# Side chains at the interface of a minibinder and a DjlA domain protein

The target is a bacterial co-chaperone DjlA N-terminal domain-containing protein: MLNHILDWARGDARPVADDTTLRRAVAALLMEAARVDDSLDEPESERIQTLLAWRFRLGPFEAAQLGAEAERASDGAVSWHALTHTIREHCDEPARIRIVEMLWDVILADGNIDDLEANLMRRVAALLFVSDADSGAARRRVLARNGATAAANGEPE

The starting design is a minibinder of 65 residues: MTEREKREARLMLLALARGAAHYYQLAQEEEDGGDPELAEEFRAKGNDFRRRFAAYYAEIQRRAQ

The two are predicted to dock like this:
């Protein structure tokens, strides 16, 4: 059950297990997205670790360590331009779209989206060379998964 | 496990991972700075946090059963 839900994050790409630079850029980007509303709690940290673990095929310690490293990097000045450049250099278009979907997963975790978050996502998708259409489709996939999960648990949207 | 117990487990695992990350970063800085002996000492501290993480993670998994 859980493996099916997370397969979208992994994609069909071969493992990029040894690309530490890419892993750090993606982790940092997810952490920055989580901090847009100044709210990073333990469930959100766990969500990011889960996404990283599935994307990069990491064990629980490696995912937690990567997340902790990204938190430390985020305490300083963070260049969205540098992070997205790194991702463009290491990822083909399908992989960049999956990363945009991971960002939507983090942003939409509590179901809200404000103008700041929407503007951030437009800018990041553009920096990753992901079209508005592909980003919108990724957003809809996340919303559909969240709605399906809420219905299965008996929780209202 | 209760929601309180789940939260406490998440916080402990996070603290252990943060400790490991801290010492591994210090080890890398000393290695880059040409002090491999100090780098090894910091790496050993990071490894200790990693072992504690693994042990606690295994315990939490057993309790979830």
């Amino acid at each position: 059950m859980l493996n099916h839900i997370l397969d979208w994050a992994r994609g069909d790409a071969r493992p990029v297990a040894d690309d530490t630079t890419l892993r750090r850029a993606v982790a940092a980007l997810l952490m920055e997205a989580a901090r847009v509303d100044d709210s990073l709690d333990e469930p959100e940290s766990e969500r990011i670790q889960t996404l990283l673990a599935w994307r990069f095929r990491l064990g629980p310690f490696e995912a937690a360590q990567l997340g902790a490293e990204a938190e430390r990097a985020s305490d300083g000045a963070v260049s969205w331009h540098a992070l997205t450049h790194t991702i463009r250099e290491h990822c083909d278009e399908p992989a960049r779209i999956r990363i945009v979907e991971m960002l939507w997963d983090v942003i939409l975790a509590d179901g809200n989206i404000d103008d700041l978050e929407a503007n951030l996502m437009r800018r990041v998708a553009a920096l990753l060379f992901v079209s508005d259409a592909d980003s919108g489709a990724a957003r809809r996939r996340v919303l559909a998964r969240n709605g399906a999960t809420a219905a299965a648990n008996g929780e209202p949207e | 496990m209760t929601e309180r117990e789940k939260r406490e487990a998440r916080l402990m695992l996070l603290a252990l991972a943060r400790g490991a990350a801290h010492y591994y970063q210090l080890a890398q800085e000393e290695e880059d700075g040409g002090d491999p002996e100090l780098a090894e000492e910091f790496r050993a501290k990071g490894n200790d946090f990693r072992r504690r993480f693994a042990a606690y993670y295994a315990e939490i998994q057993r309790r979830a059963q």

The site is mostly helical and rich in glutamate. From the binder's first helix, Arg7, Arg10 and Arg18 form salt bridges with target Glu42, Glu46 and Glu71, respectively. Both binder helices meet a nonpolar patch made of target Pro60, Phe61 and Ala64.

All structures and outcomes here are computed predictions, untested by experiment. Each trial makes one edit to the running best, which at first is the starting design.

## Along the first helix

Trial 1. Binder Gln25 grazes target Arg72. Claim: the Q25D variant and the running best are predicted to bind about equally. True or false?

Result: False; the variant is predicted to bind worse. It has no reliable placement on the target, perhaps because aspartate brings a negative charge near target Glu69.

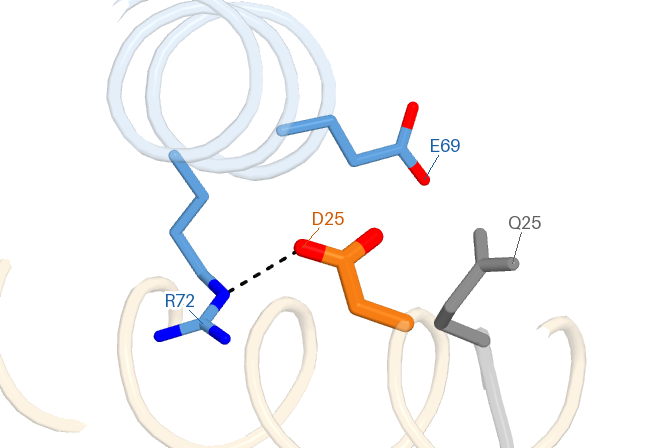
Q25D near target Glu69 and Arg72, with the old side chain gray, the new one orange and target residues blue. In every panel, a dashed line is a polar contact in that particular model; some don't hold up in repeat predictions, and the text doesn't count them.

Trial 2. Binder Ala17 rests against target Ala64. Should I expect A17I to leave binding intact, or change it?

Result: Change it, much for the worse in the prediction. No convincing bound arrangement emerges. Two facing alanines let helices approach closely, so branched isoleucine probably lacks room.

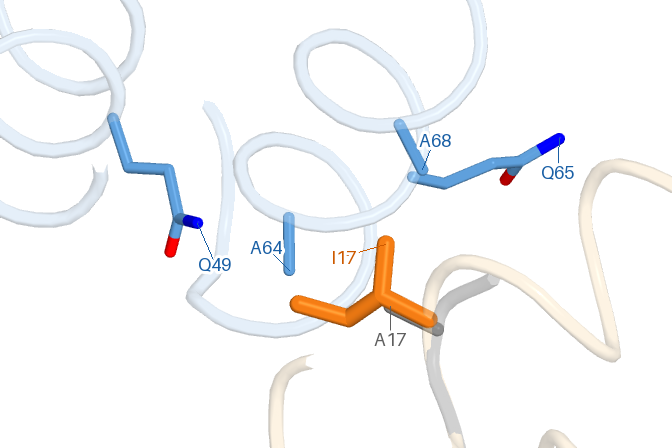
A17I laid onto the earlier pose, with target Gln49, Ala64, Gln65 and Ala68.

Trial 3. Binder Leu14 only brushes target Ser45, Gln49 and Glu71. Where does the L14F variant land relative to the running best?

Result: Far above it in predicted binding, and L14F is carried forward. Phenylalanine lies against target Gln49, Gly67, Ala68 and Glu71. Glycine and alanine leave a shallow hollow on a helix, which a broad ring likely fills better than leucine.

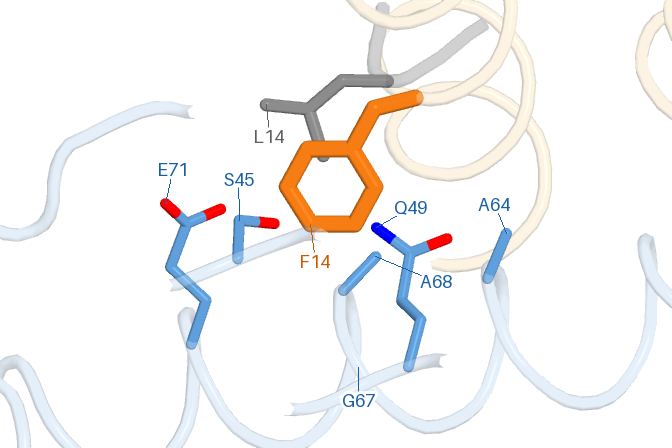
L14F among target Gln49, Gly67, Ala68 and Glu71.

## Around target Ala64

Trial 4. Binder Phe53, on the second helix, covers target Pro60, Phe61 and Ala64. If F53L were made, would binding suffer?

Result: Yes, predicted binding would suffer greatly, and the binder's position becomes uncertain. Leucine is also nonpolar, which suggests that the ring's reach and flat shape matter here.

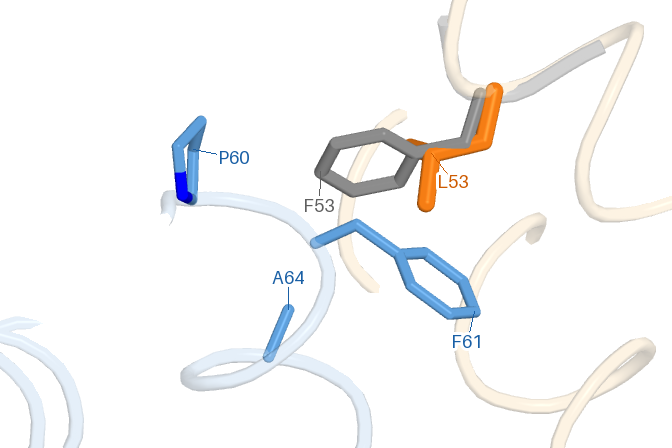
F53L overlaid on the earlier pose, beside target Pro60, Phe61 and Ala64.

Trial 5. Binder Ala17 still sits against target Ala64. Claim: the A17S variant and the running best are predicted to bind about equally. True or false?

Result: False; modelled binding is far worse, with no dependable fit. Serine is only a little larger, but its hydroxyl may be costly to bury in a tight, nonpolar space.

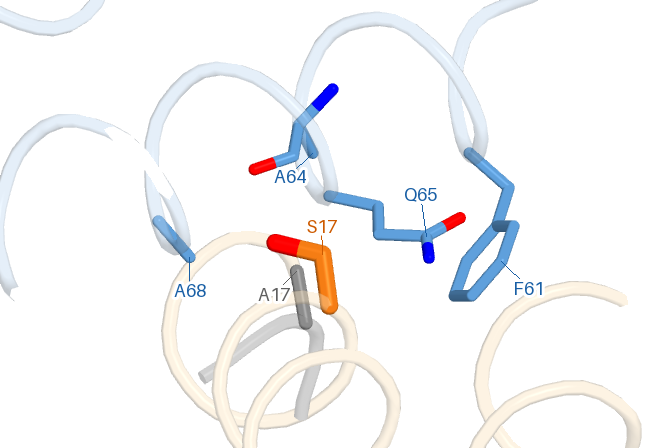
A17S set onto the earlier pose, with target Phe61, Ala64, Gln65 and Ala68.

Trial 6. A17I again replaces the binder alanine touching target Ala64, now with binder Phe14 present. Should I expect it to leave binding intact, or change it?

Result: Change it, with a large predicted loss. Once more the binder cannot be placed reliably, so the added packing nearby apparently cannot offset crowding here.

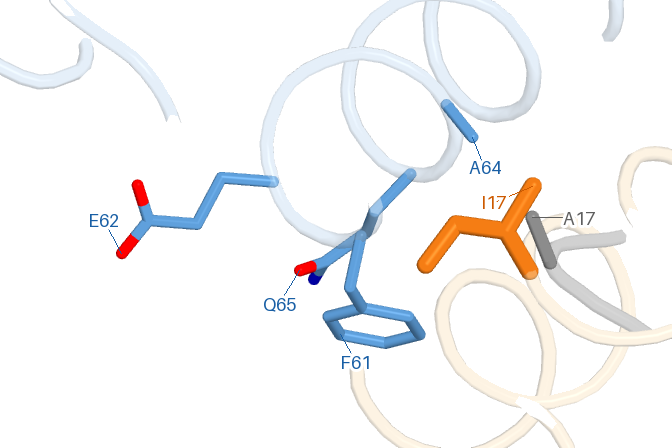
A17I on the earlier pose, with target Phe61, Glu62, Ala64 and Gln65.

## Charged residues around the site

Trial 7. Binder Arg10 forms salt bridges with target Glu42 and Glu46 and leans on the latter. Where does the R10L variant land relative to the running best?

Result: Far below it in predicted binding, without a trustworthy bound structure. Leucine has neither the charge nor the length to pair with these glutamates, which likely explains the drop.

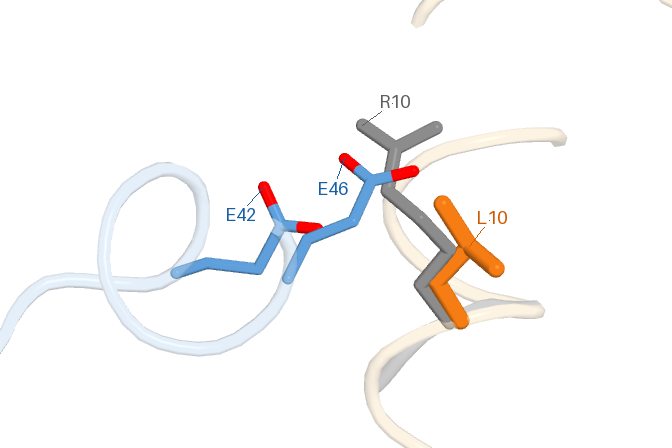
R10L laid onto the earlier pose, facing target Glu42 and Glu46.

Trial 8. Binder Gln28, late in the first helix, has no consistent contact with the target. If Q28E were made, would binding suffer?

Result: No, predicted binding would actually improve, and Q28E joins the running best. Glutamate forms a salt bridge with target Arg24. Since its shape resembles glutamine's, the new charge is the probable cause.

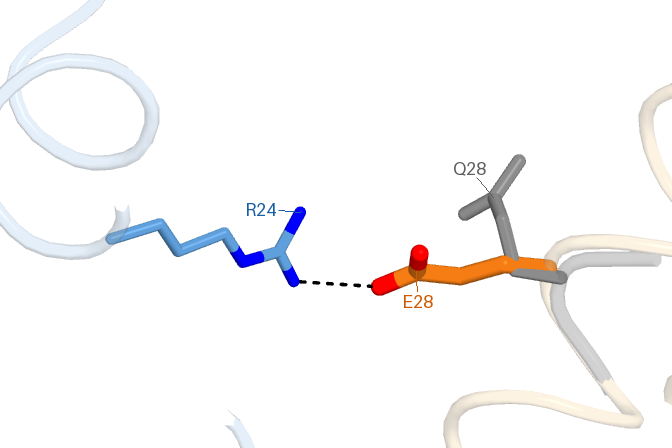
Q28E beside target Arg24.

Trial 9. In the new running best, binder Arg10 lies against target Glu46 and pairs with its charge. Claim: R10L now leaves predicted binding about equal. True or false?

Result: False; the variant is again predicted to bind far worse, and its placement is unclear. The salt bridge from binder Glu28, far along the helix, seems to be no substitute.

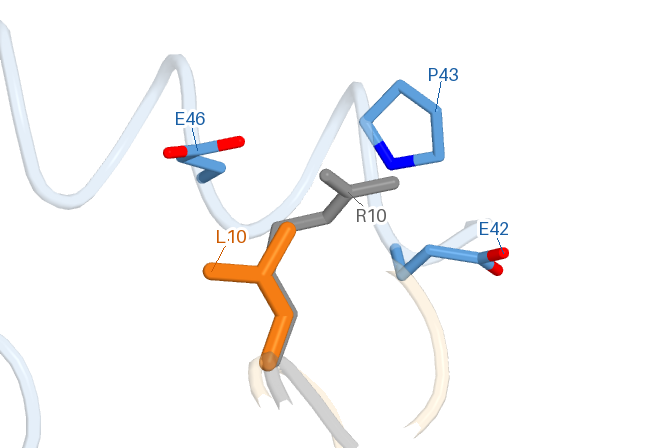
R10L overlaid on the earlier pose, with target Glu42, Pro43 and Glu46.

## The patch around target Phe61

Trial 10. Binder Arg50, on the second helix, contacts target Phe61 and forms a salt bridge with target Glu62. Should I expect R50Y to leave binding intact, or change it?

Result: Change it, sharply for the worse as modelled. No settled arrangement is found. Rigid, neutral tyrosine may be a poor replacement for a flexible side chain that can lie along a ring while offering positive charge.

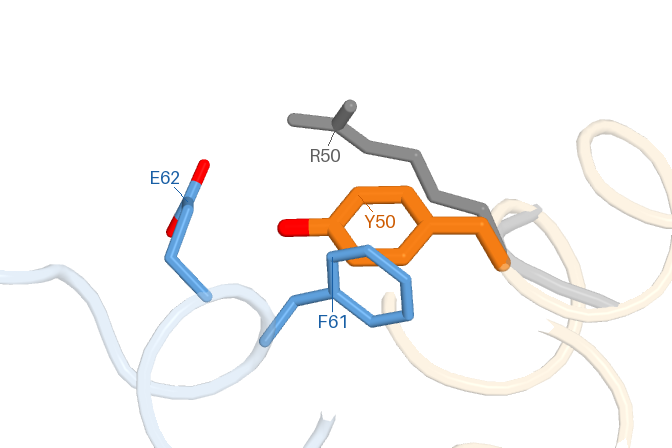
R50Y set onto the earlier pose, next to target Phe61 and Glu62.

Trial 11. Binder Phe53 touches target Pro60, Phe61 and Ala64. Where does the F53Y variant land relative to the running best?

Result: On par in predicted binding, so the edit is not kept. Tyrosine retains target Pro60 and Phe61 but loses Ala64, and the binder shifts. Binder Arg10 gives up target Glu46, which binder Leu11 now touches, while binder Phe14 trades target Gly67 for Glu42 and Ser45. Taken with F53L, this suggests that the position needs an aromatic ring.

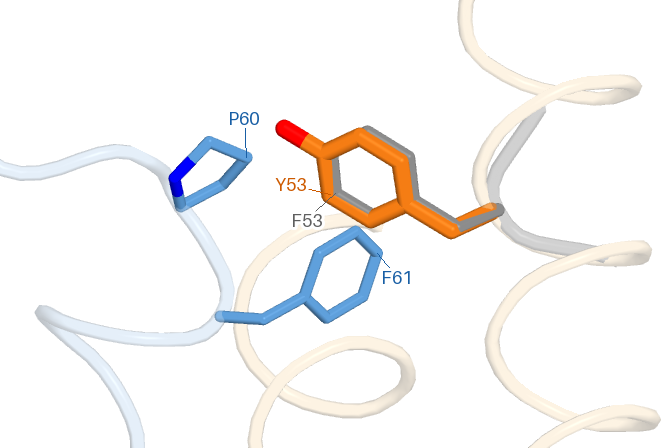
F53Y with target Pro60 and Phe61, the old binder laid onto the new pose.

Trial 12. The methyl group of binder Ala17 faces target Ala64. If A17F were made, would binding suffer?

Result: Yes, computed binding would suffer heavily, leaving no credible docked position. As with isoleucine, the likely trouble is bulk that holds the helices apart.

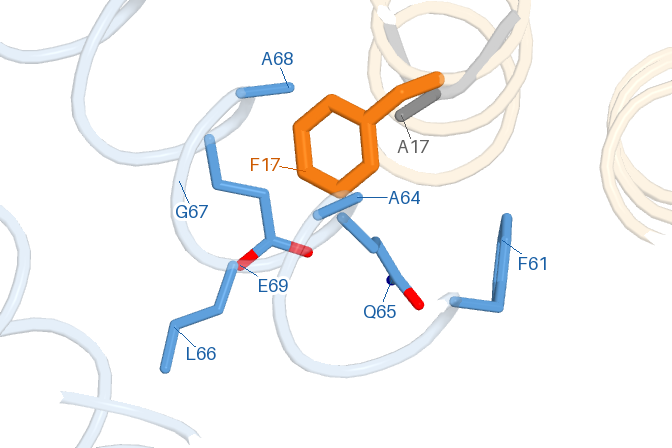
A17F on the earlier pose, with target Phe61 and Ala64 through Glu69.

## Toward the target's N-terminus

Trial 13. Binder Gln25 now makes a hydrogen bond to target Arg72. Claim: the Q25L variant and the running best are predicted to bind about equally. True or false?

Result: False; the variant is predicted to bind better and becomes the running best. Leucine nestles against target Ile5 and Glu69. This packing appears to outweigh both the lost hydrogen bond and a new approach of like charges between binder Glu28 and target Glu69.

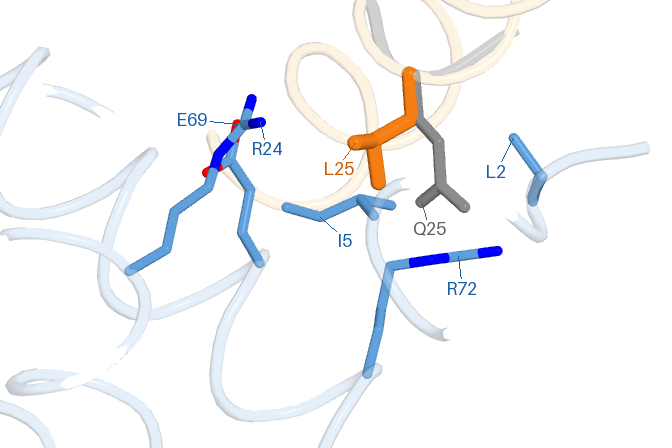
Q25L with target Ile5, Glu69 and Arg72, the old binder laid onto the new pose.

Trial 14. Binder Glu29 makes only glancing contact with target Met1 and His4. Should I expect E29I to leave binding intact, or change it?

Result: Change it, with a steep fall in predicted binding. Isoleucine finds no lasting partner. Binder Leu25 moves from target Glu69 to Arg72, binder Arg18 gains target Ala68, and binder Glu28 is no longer close to target Glu69. These changes do not explain so large a loss.

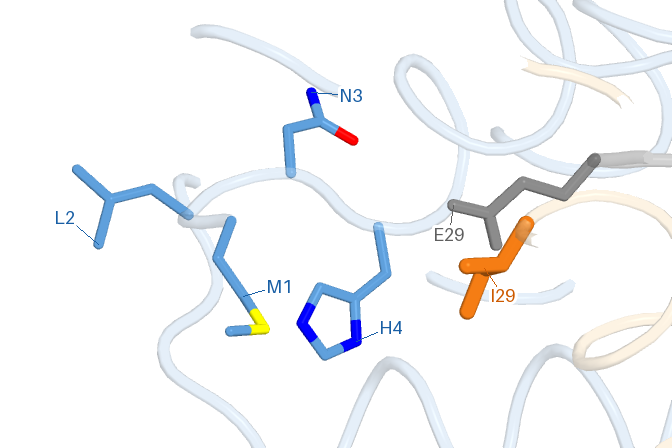
E29I near target Met1, Leu2, Asn3 and His4.

Trial 15. Binder Asp32 just reaches target His4. Where does the D32H variant land relative to the running best?

Result: Level with it in modelled binding, and the running best stands. The new histidine rests on target His4, but contact at this edge may be too exposed to add much.

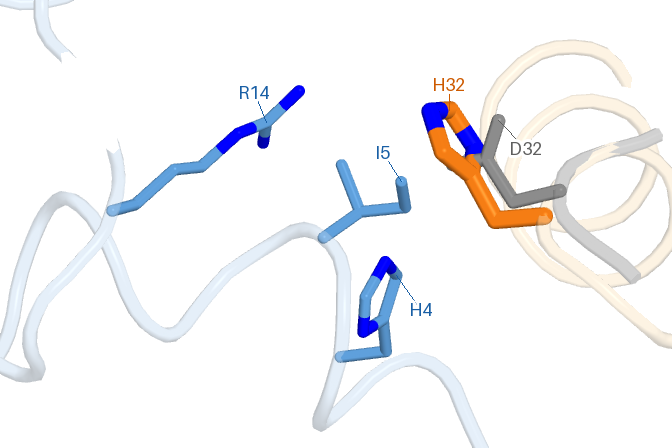
D32H with target His4, Ile5 and Arg14.

Trial 16. Binder Glu29 still skims target Met1 and His4. If E29S were made, would binding suffer?

Result: No, predicted binding would hold steady, and the edit is not adopted. Serine forms a hydrogen bond to the backbone of target Met1 and touches target Ile5. Binder Glu30 also meets target Met1, and binder Glu28 moves clear of target Glu69, all without a net gain. Glutamate thus seems dispensable here, so lost charge alone is unlikely to explain E29I.

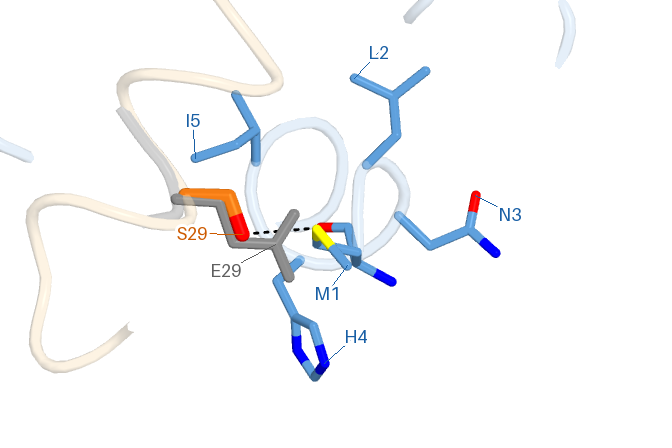
E29S beside target Met1 through Ile5.

## Opposite target Ala68

Trial 17. Binder Ala21 sits against target Ala68. Claim: the A21D variant and the running best are predicted to bind about equally. True or false?

Result: False; predicted binding is far worse, and no clear bound position remains. Aspartate probably forces a charge into a snug, nonpolar contact, with acidic target Glu69 nearby.

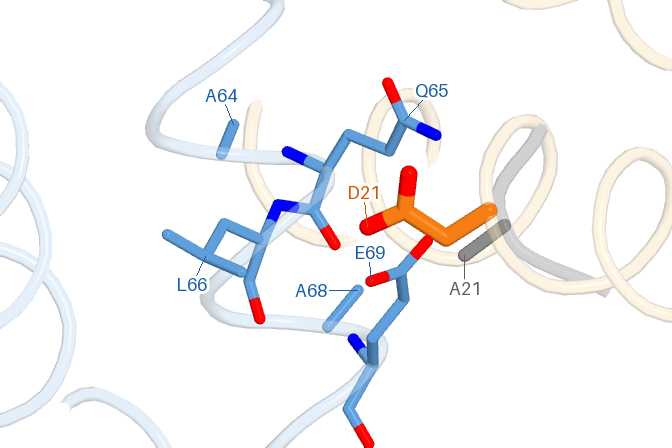
A21D laid onto the earlier pose, with target Ala64, Gln65, Ala68 and Glu69.

## What this target wants from a binder

The best design overall carries L14F, Q25L and Q28E. It ranks far above the start, and its interface is predicted with confidence.

Its sequence is: MTEREKREARLMLFALARGAAHYYLLAEEEEDGGDPELAEEFRAKGNDFRRRFAAYYAEIQRRAQ

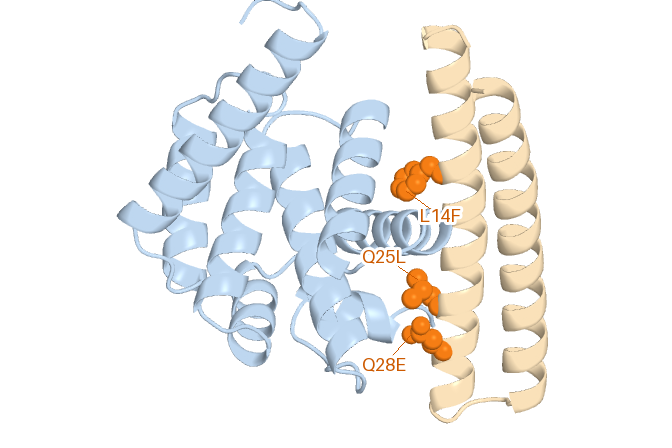
The final complex, with the target pale blue, the binder pale orange and the side chains changed by L14F, Q25L and Q28E as orange spheres.

The predictions favor aromatic rings around a closely fitted center. Binder position 14 does better with phenylalanine over target Gly67 and Ala68, and binder position 53 accepts phenylalanine or tyrosine over target Pro60 and Phe61. Leucine fares far worse at both. Binder positions 17 and 21 favor alanine opposite target Ala64 and Ala68, where every replacement tried ranks far lower.

Around that center, the predictions favor charges matched to their neighbors: binder Arg10 for target Glu42 and Glu46, and binder Glu28 for target Arg24. Binder Arg50 is preferred to tyrosine beside target Phe61, although its salt bridge is absent from the final model. At binder position 25, leucine against target Ile5 does better than glutamine, and aspartate does worse.

The changes to avoid, as modelled, are added bulk or polarity at the central alanines, loss of either ring or of binder Arg10 or Arg50, and isoleucine at binder position 29. Extra contacts at the rim, such as those of binder Ser29 or His32, bring no clear predicted benefit.